# Side-chain replacements in an antibody Fv against an ankyrin repeat protein

The target was an ankyrin repeat domain-containing protein from Paenibacillaceae.

Target sequence: MNWLEISKSKDVEQVRAAIGVLDINEQDNRGRTPLMLFLTNRMPTEAIRCLLGSRPDLEVEDKLGDTALKKAVKFKQIEAIQLLIEHGVKLDAPLEFRPVPGTQRDVIRT

Starting Fv, numbered sequentially along its heavy chain (HC) and light chain (LC): VH: QVQLQESGPGLVKPSQTLSLTCTVSGGSISSDAYGWSWIRQPPGKGLEWIGVIFNAGSTLYSPSLKSRVSISWDTSKNQFSLKLSSVTPADTAVYYCARRDVTDNKRGLAYWGQGTMVTVSS VL: QSALTQPPSVSGTPGQSVTISCAGANNDIESSKLVSWYQQLPGTAPKLMIYKVSNRPSGIPDRFSGSKSGNTASLTISGLQAEDEADYYCASANVSRGLVFGTGTKLTVL

Predicted starting complex, target first:
């Protein structure tokens, strides 16, 4: 079982087991880390918090140059963005929430 | 520098519970960066992984031993422990404790105790 | 549970190269990026020689190298020295089985 399969399972106990035996900074053939996969596949906040508690490298880039923060912003994962900030993710500019046109929800700008 | 030391009885009778403790010095077991493992080696035979405790007390056990094994820790004493129930002479081995890095490149089992021999015999 | 298969013994003369193989039974090696190698001198605890397939910990001579091809990992010791005489074990990480050791190889230096 690999990180991609785990990221699709939504199973937090599988995440805990994988942290015990797999590389939390492993990159797949697209350069994606487990954290990036969790963001892309919309894993529960508890699973993301569990992975972040083991202090993965937050600044790894995939083959497109995207970090975990860029993935979280692209997929509008507001709770995950807050967790990344709490865990010391690098910020080039202050994050701001702006409404998406036609909604009440803020959009994060970098 | 981290050091690990196994302790416990060297002789256990069949059907009893084998109980070992690993005392850690030079580092804290409460860090999320490490896993704390038990490995055994029967005399003249190979290494067998038993299990690991990590993070906030999560455990993972070898499937062959899972029904009989429990790993726990006592962070106030900086110790983690192995209990193996219903032992037989086949459980006679040198038992090692070891540390695994969970976050920093997953470097394998870099730190080992010296090992303690446990004999299971009447 | 099946151990990883290693030759029971290998031998070489000082200055030569030897290679110790480690074969998985169920994609244990092919699917794992966490292959490690351990040296065990008589009466002592194992010592980590190689991690993550090919990385050496600080203090390990560069004549020890690791590689993987398909479902087989290899430890190569070049410039063989008498002090290299020991037992060698591979290991592979697997979420469902944890850490799986190889059967072990006795290296004799002639």

All structures and changes in binding described here were computational predictions, with no measurement to confirm them.

## HC R100V/HC T103F/LC L34T

In CDR-H3, HC Arg100 grazed target Gly20 and Val21, while HC Thr103 rested against target Ile24 and Ser54. LC Leu34, in CDR-L1, lay on target Leu22 and Asp23.

With all three replaced, predicted binding was much weaker than for the starting design. The mutant could not be placed reliably on the target. Shortening two side chains and enlarging another may have spoiled the fit, but no single replacement could be blamed.

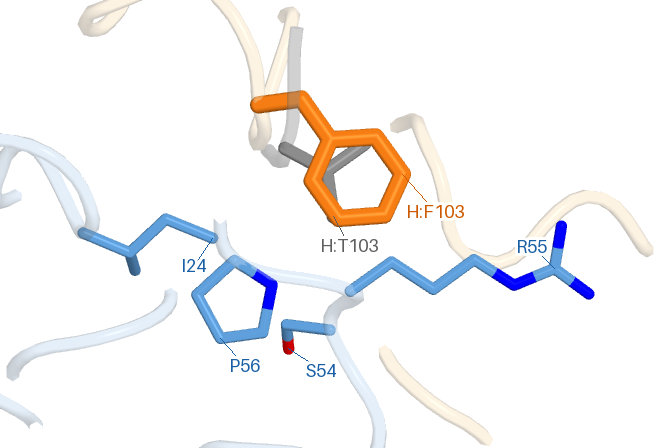
HC T103F is shown with target Ile24, Ser54, Arg55 and Pro56, with the old side chain in gray, the new one in orange and target residues in blue. Throughout, dashed lines are the polar contacts of just the one model drawn; the discussion ignores those that don't recur across predictions.

## HC N55M/LC K52N/LC G98R

HC Asn55 (CDR-H2) formed a hydrogen bond with target Ser54, and LC Lys52 (CDR-L2) formed a salt bridge with target Asp23. LC Gly98 (CDR-L3) only brushed target Val21.

This mutant underperformed the starting design badly in silico and gave no dependable model of the complex. Methionine is a poor hydrogen-bonding partner and asparagine carries no charge, so lost polar interactions were one plausible cause. Crowding by the new arginine was another.

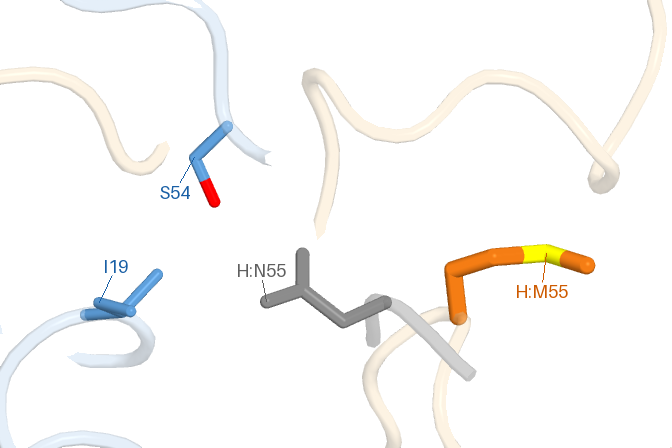
HC N55M is shown near target Ile19 and Ser54, with the mutant superimposed on the earlier design's pose.

## HC A33G/LC L34K

HC Ala33, in CDR-H1, had no persistent contact with the target. LC Leu34 covered target Leu22 and Asp23.

Predicted binding was reduced, and the starting design was kept. The mutant's position on the target was uncertain. Lysine might in principle pair with the aspartate, but it would also bring a charge beside the target's leucine. The glycine could equally have loosened CDR-H1.

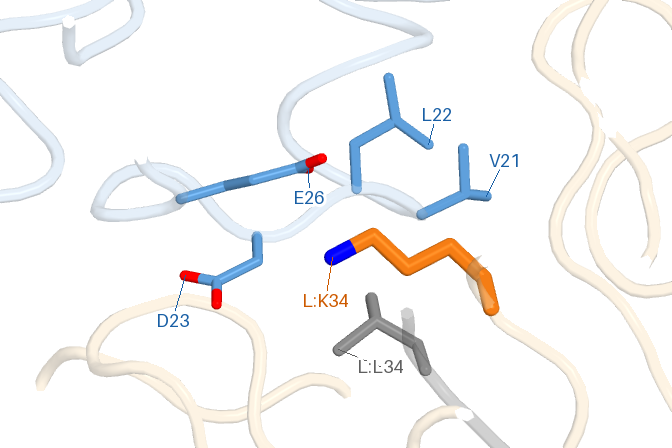
LC L34K is shown with target Val21, Leu22, Asp23 and Glu26.

## LC G98Y

This replacement put an aromatic ring on LC Gly98, which lay just within reach of target Val21.

It was predicted to diminish binding sharply, and no credible pose emerged. Since the mutant carrying arginine here had also fared poorly, the position probably lacked room for a large side chain or needed a backbone shape that glycine adopts easily.

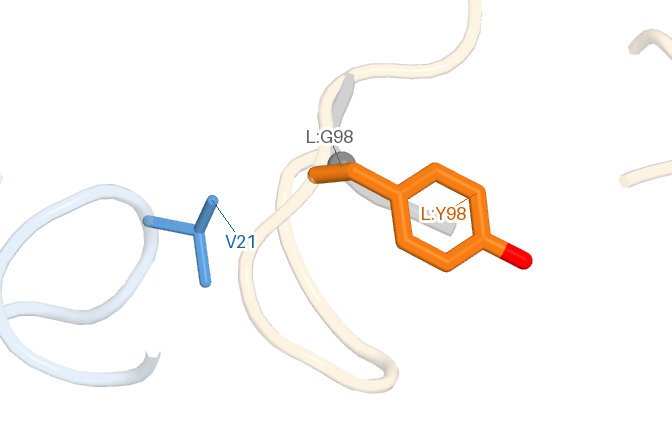
LC G98Y is shown beside target Val21, with the mutant overlaid on the earlier design's pose.

## HC R107V

HC Arg107, in CDR-H3, made no lasting contact with the target.

Replacing it with valine improved predicted binding, and this mutant became the best design so far. HC Val107 packed against target Asp23, and HC Arg100 gained hydrogen bonds to the backbone of target Val21 and Leu22. An arginine might seem the natural partner for an aspartate, but this one had formed no steady pair. The compact, branched valine may have let CDR-H3 settle closer to the target.

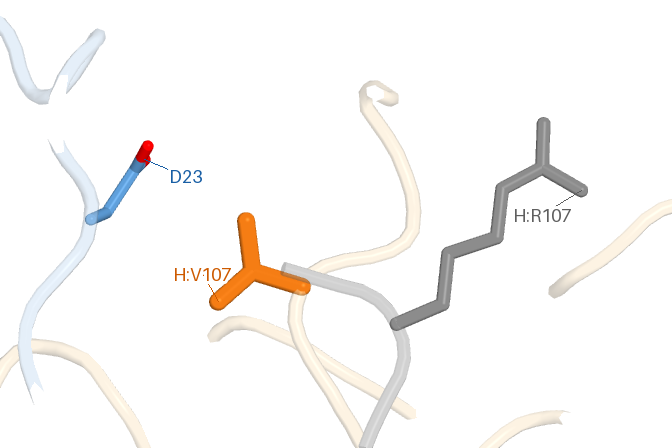
HC R107V is shown with target Asp23.

## HC R100T

In the best design so far, HC Arg100 lay against target Val21 and hydrogen-bonded to the backbone of target Ile19, Gly20, Val21 and Leu22.

Threonine was computed to be highly unfavorable and left the complex without a trustworthy pose. These target residues lie where a helix gives way to a loop, a place that typically exposes carbonyl oxygens. Arginine's long, positively charged side chain can donate hydrogen bonds to several at once. Threonine probably could not reach them, nor could the valine tried earlier.

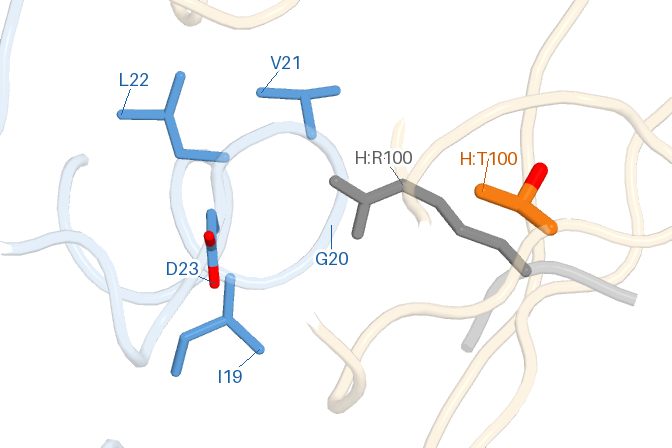
HC R100T is shown with the target stretch from Ile19 to Asp23.

## HC S58R

HC Ser58, in CDR-H2, did not consistently touch the target.

Predicted binding fell steeply with arginine in its place, so the design carrying only HC R107V was retained. No reliable complex was obtained, and the contacts offered no explanation. Crowding or repulsion from nearby target Arg16 was possible.

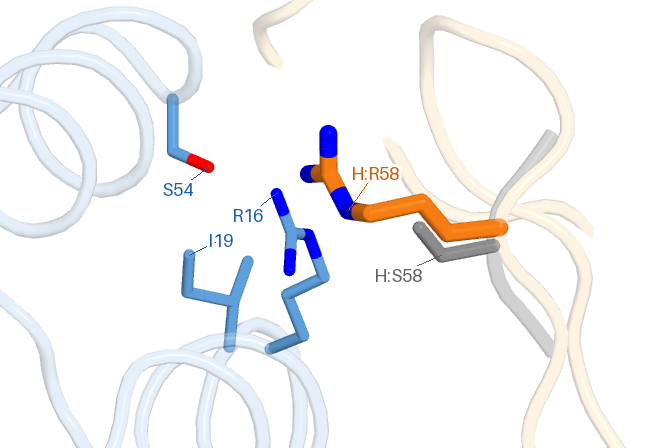
HC S58R is shown with target Arg16, Ile19 and Ser54.

## HC V102I/LC V95F

HC Val102 (CDR-H3) sat against target Ile24, and LC Val95 (CDR-L3) against target Ala18 and Leu22.

The mutant outperformed the best design so far in silico, and both replacements were carried forward. HC Ile102 kept target Ile24 and also reached Ile19. LC Phe95 gave up target Leu22 but spread across Met1, Ile6, Gln14, Ala17 and Ala18. Elsewhere, HC Leu60 met target Gly20, and HC Thr103 gained a hydrogen bond to the backbone of target Ser54.

Both larger side chains extended existing hydrophobic contacts and probably buried more nonpolar surface. Their separate contributions remained unknown.

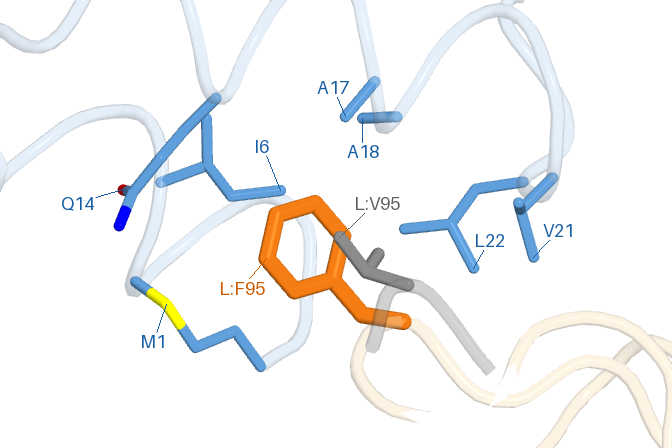
LC V95F is shown with target Met1, Ile6, Gln14, Ala17, Ala18, Val21 and Leu22.

## HC G35S

HC Gly35, in CDR-H1, had no regular contact with the target.

Serine here made predicted binding far weaker, and the replacement was dropped. With no convincing pose and no contact to lose, the cause was unclear. Even a small side chain might have disturbed the antibody's own packing beneath its loops.

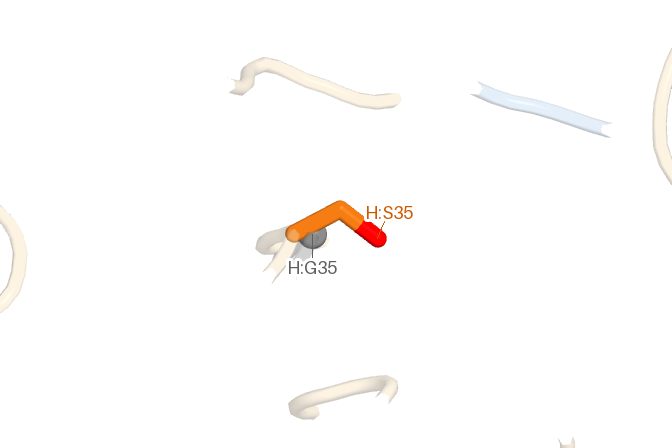
HC G35S is shown with no target residue close enough to be drawn.

## HC D32G/HC T103A/LC N55K

HC Asp32 (CDR-H1) skimmed target Gly53 and Ser54. HC Thr103 lay against target Arg55 and hydrogen-bonded to the backbone of target Ser54, while its own backbone bonded to target Asn25. LC Asn55 (CDR-L2) had no stable contact.

Together the replacements were predicted to boost binding, and this became the best design so far. Neither HC Gly32 nor LC Lys55 engaged the target steadily, and HC Ala103 only grazed target Asn25, Ser54 and Arg55. The contacts therefore did not explain the gain, although the threonine's hydrogen bonds appeared dispensable in this combination.

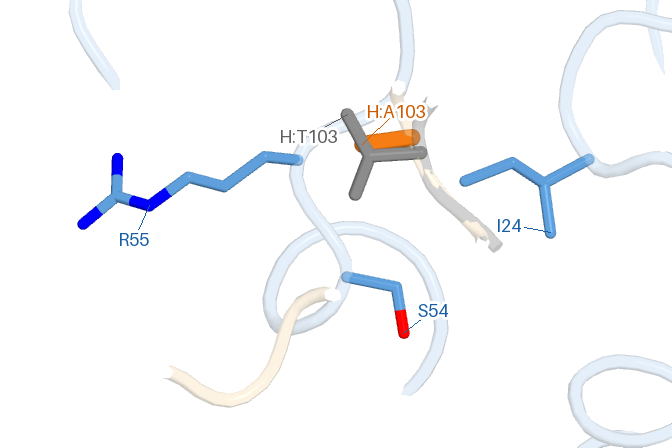
HC T103A is shown with target Ile24, Ser54 and Arg55.

## HC N55I/HC S58A/LC S31N

HC Asn55 still hydrogen-bonded to target Ser54, and HC Ser58 now lightly touched target Arg16. LC Ser31, in CDR-L1, made no sustained contact.

Predicted binding was greatly reduced, and the mutant was set aside. HC Ile55 packed on target Ile19 instead of bonding to Ser54, while HC Ala58 and LC Asn31 had no steady partners. As with methionine earlier, a nonpolar side chain at HC position 55 may have been a poor trade for the amide, but neither was tested alone.

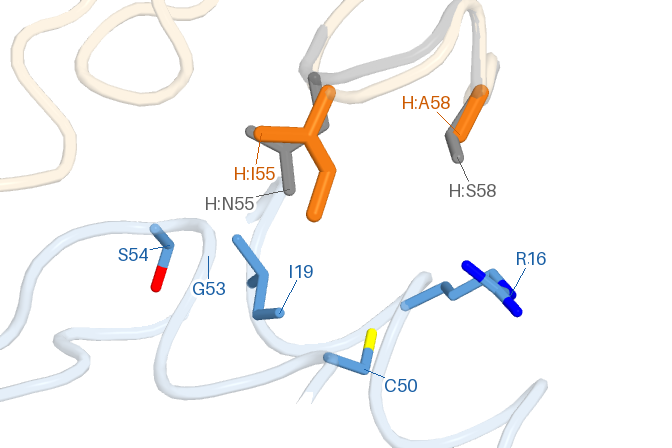
HC N55I/HC S58A is shown with target Arg16, Ile19, Cys50, Gly53 and Ser54.

## HC G32D/LC L34F/LC F95I

This mutant restored aspartate at HC Gly32, which had no steady contact. It also replaced LC Leu34, on target Leu22 and Asp23, and LC Phe95, on target Met1, Ile6, Gln14, Ala17 and Ala18.

The combination was computed to be strongly unfavorable and was not kept. HC Asp32 formed a salt bridge with target Arg55, and LC Phe34 added target Val21 to the leucine's contacts. LC Ile95 picked up target Leu22 but lost Gln14 and Ala17. Losing the ring's coverage of that helix may have mattered, or phenylalanine may have fitted poorly at LC position 34. A new salt bridge did not guarantee a better prediction.

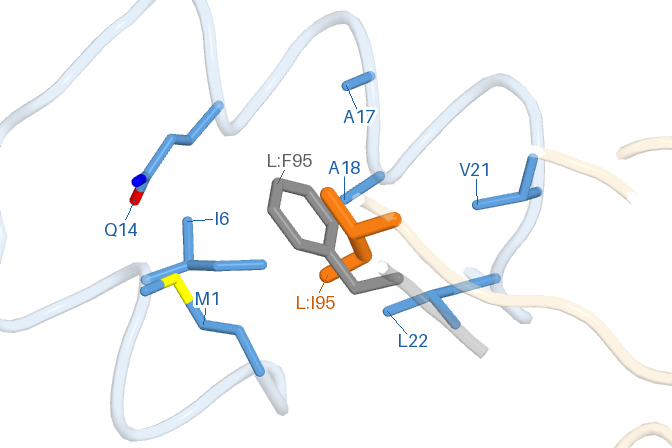
LC F95I is shown with target Met1, Ile6, Gln14, Ala17, Ala18, Val21 and Leu22.

## HC F54A/LC L34S/LC A93V

HC Phe54 (CDR-H2) lay across target Arg16, Ile19 and Gly20. LC Leu34 covered target Leu22 and Asp23, and LC Ala93 (CDR-L3) made glancing contact with target Val21 and Leu22.

Predicted binding was much weaker than for the best design so far. HC Ala54 only brushed target Gly20, LC Ser34 lost steady contact, and LC Val93 pressed on target Val21. HC Arg100 lost its hydrogen bond to the backbone of target Ile19.

In exchange, the HC Gly32 backbone bonded to target Ser54, while HC Asn55 packed on target Ile19 and bonded to the backbone of Cys50. These gains probably could not offset the removal of two large hydrophobic side chains, though the valine may also have contributed to the loss.

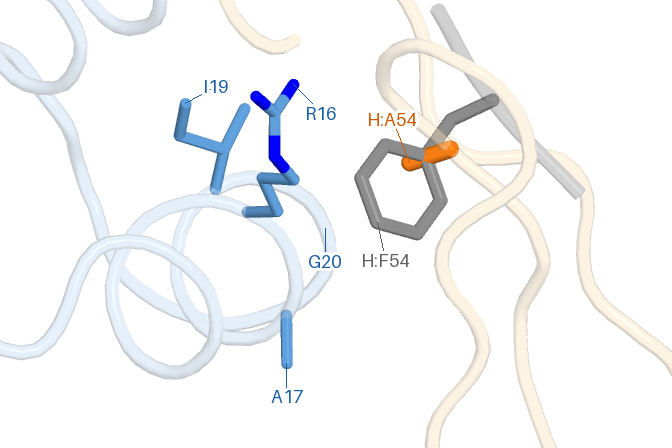
HC F54A is shown with target Arg16, Ala17, Ile19 and Gly20.

## HC S58A/LC A93V

Here two earlier replacements were paired. HC Ser58 was in marginal contact with target Arg16, as was LC Ala93 with target Val21 and Leu22.

The pair underperformed the best design so far by a wide margin in silico. HC Ala58 had no steady contact, and LC Val93 again packed on target Val21. HC Asn55 gained a hydrogen bond to the backbone of target Cys50, but LC Lys33 lost its bond to the backbone of target Gln27.

The valine may have nudged the target out of position, or the serine's hydroxyl may have supported CDR-H2. This result also clouded the earlier losses with HC N55I and HC F54A, since each of those mutants carried one of these replacements.

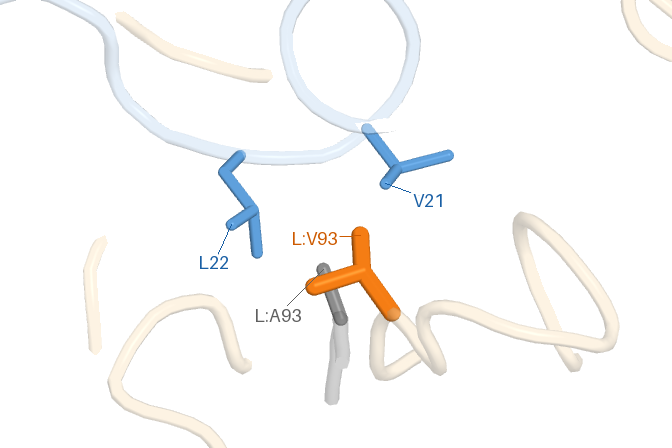
LC A93V is shown with target Val21 and Leu22.

## The resulting design

The best design overall carried HC D32G/HC V102I/HC T103A/HC R107V/LC N55K/LC V95F. Its predicted binding was far stronger than that of the starting Fv, and its interface was modelled with moderate confidence.

Final sequence: VH: QVQLQESGPGLVKPSQTLSLTCTVSGGSISSGAYGWSWIRQPPGKGLEWIGVIFNAGSTLYSPSLKSRVSISWDTSKNQFSLKLSSVTPADTAVYYCARRDIADNKVGLAYWGQGTMVTVSS VL: QSALTQPPSVSGTPGQSVTISCAGANNDIESSKLVSWYQQLPGTAPKLMIYKVSKRPSGIPDRFSGSKSGNTASLTISGLQAEDEADYYCASANFSRGLVFGTGTKLTVL

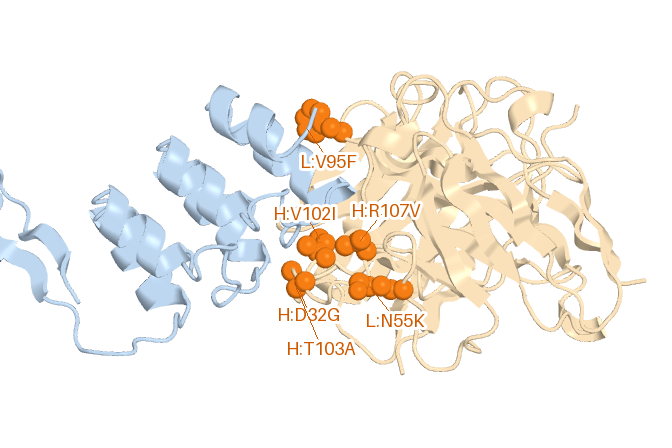
The whole final complex is shown with the target in pale blue, the binder in pale orange and side chains that differ from the start as orange spheres.

## What the predictions favored

The predictions favored arginine at HC position 100, bonding to the target backbone from Ile19 to Leu22. Nonpolar side chains surrounded it: HC Phe54 on target Arg16, Ile19 and Gly20; HC Leu60 on target Ala17 and Val21; HC Ile102 on target Ile19 and Ile24; and LC Leu34 on target Leu22 and Asp23. The aromatic LC Phe95 covered the patch from target Met1 and Ile6 to Ala18. Compact HC Val107, against target Asp23, was the only replacement that improved predicted binding when tested alone.

Polar partners completed the modelled interface. HC Asn55 bonded to target Ser54, and LC Lys33 and Lys52 paired with target Glu26 and Asp23, respectively.

The clearest things to avoid were shortening HC Arg100 and enlarging HC Gly35, HC Ser58 or LC Gly98. Evidence from combined replacements also argued, less firmly, for keeping HC Phe54, HC Asn55 and LC Leu34, and for small side chains at HC position 103 and LC position 93.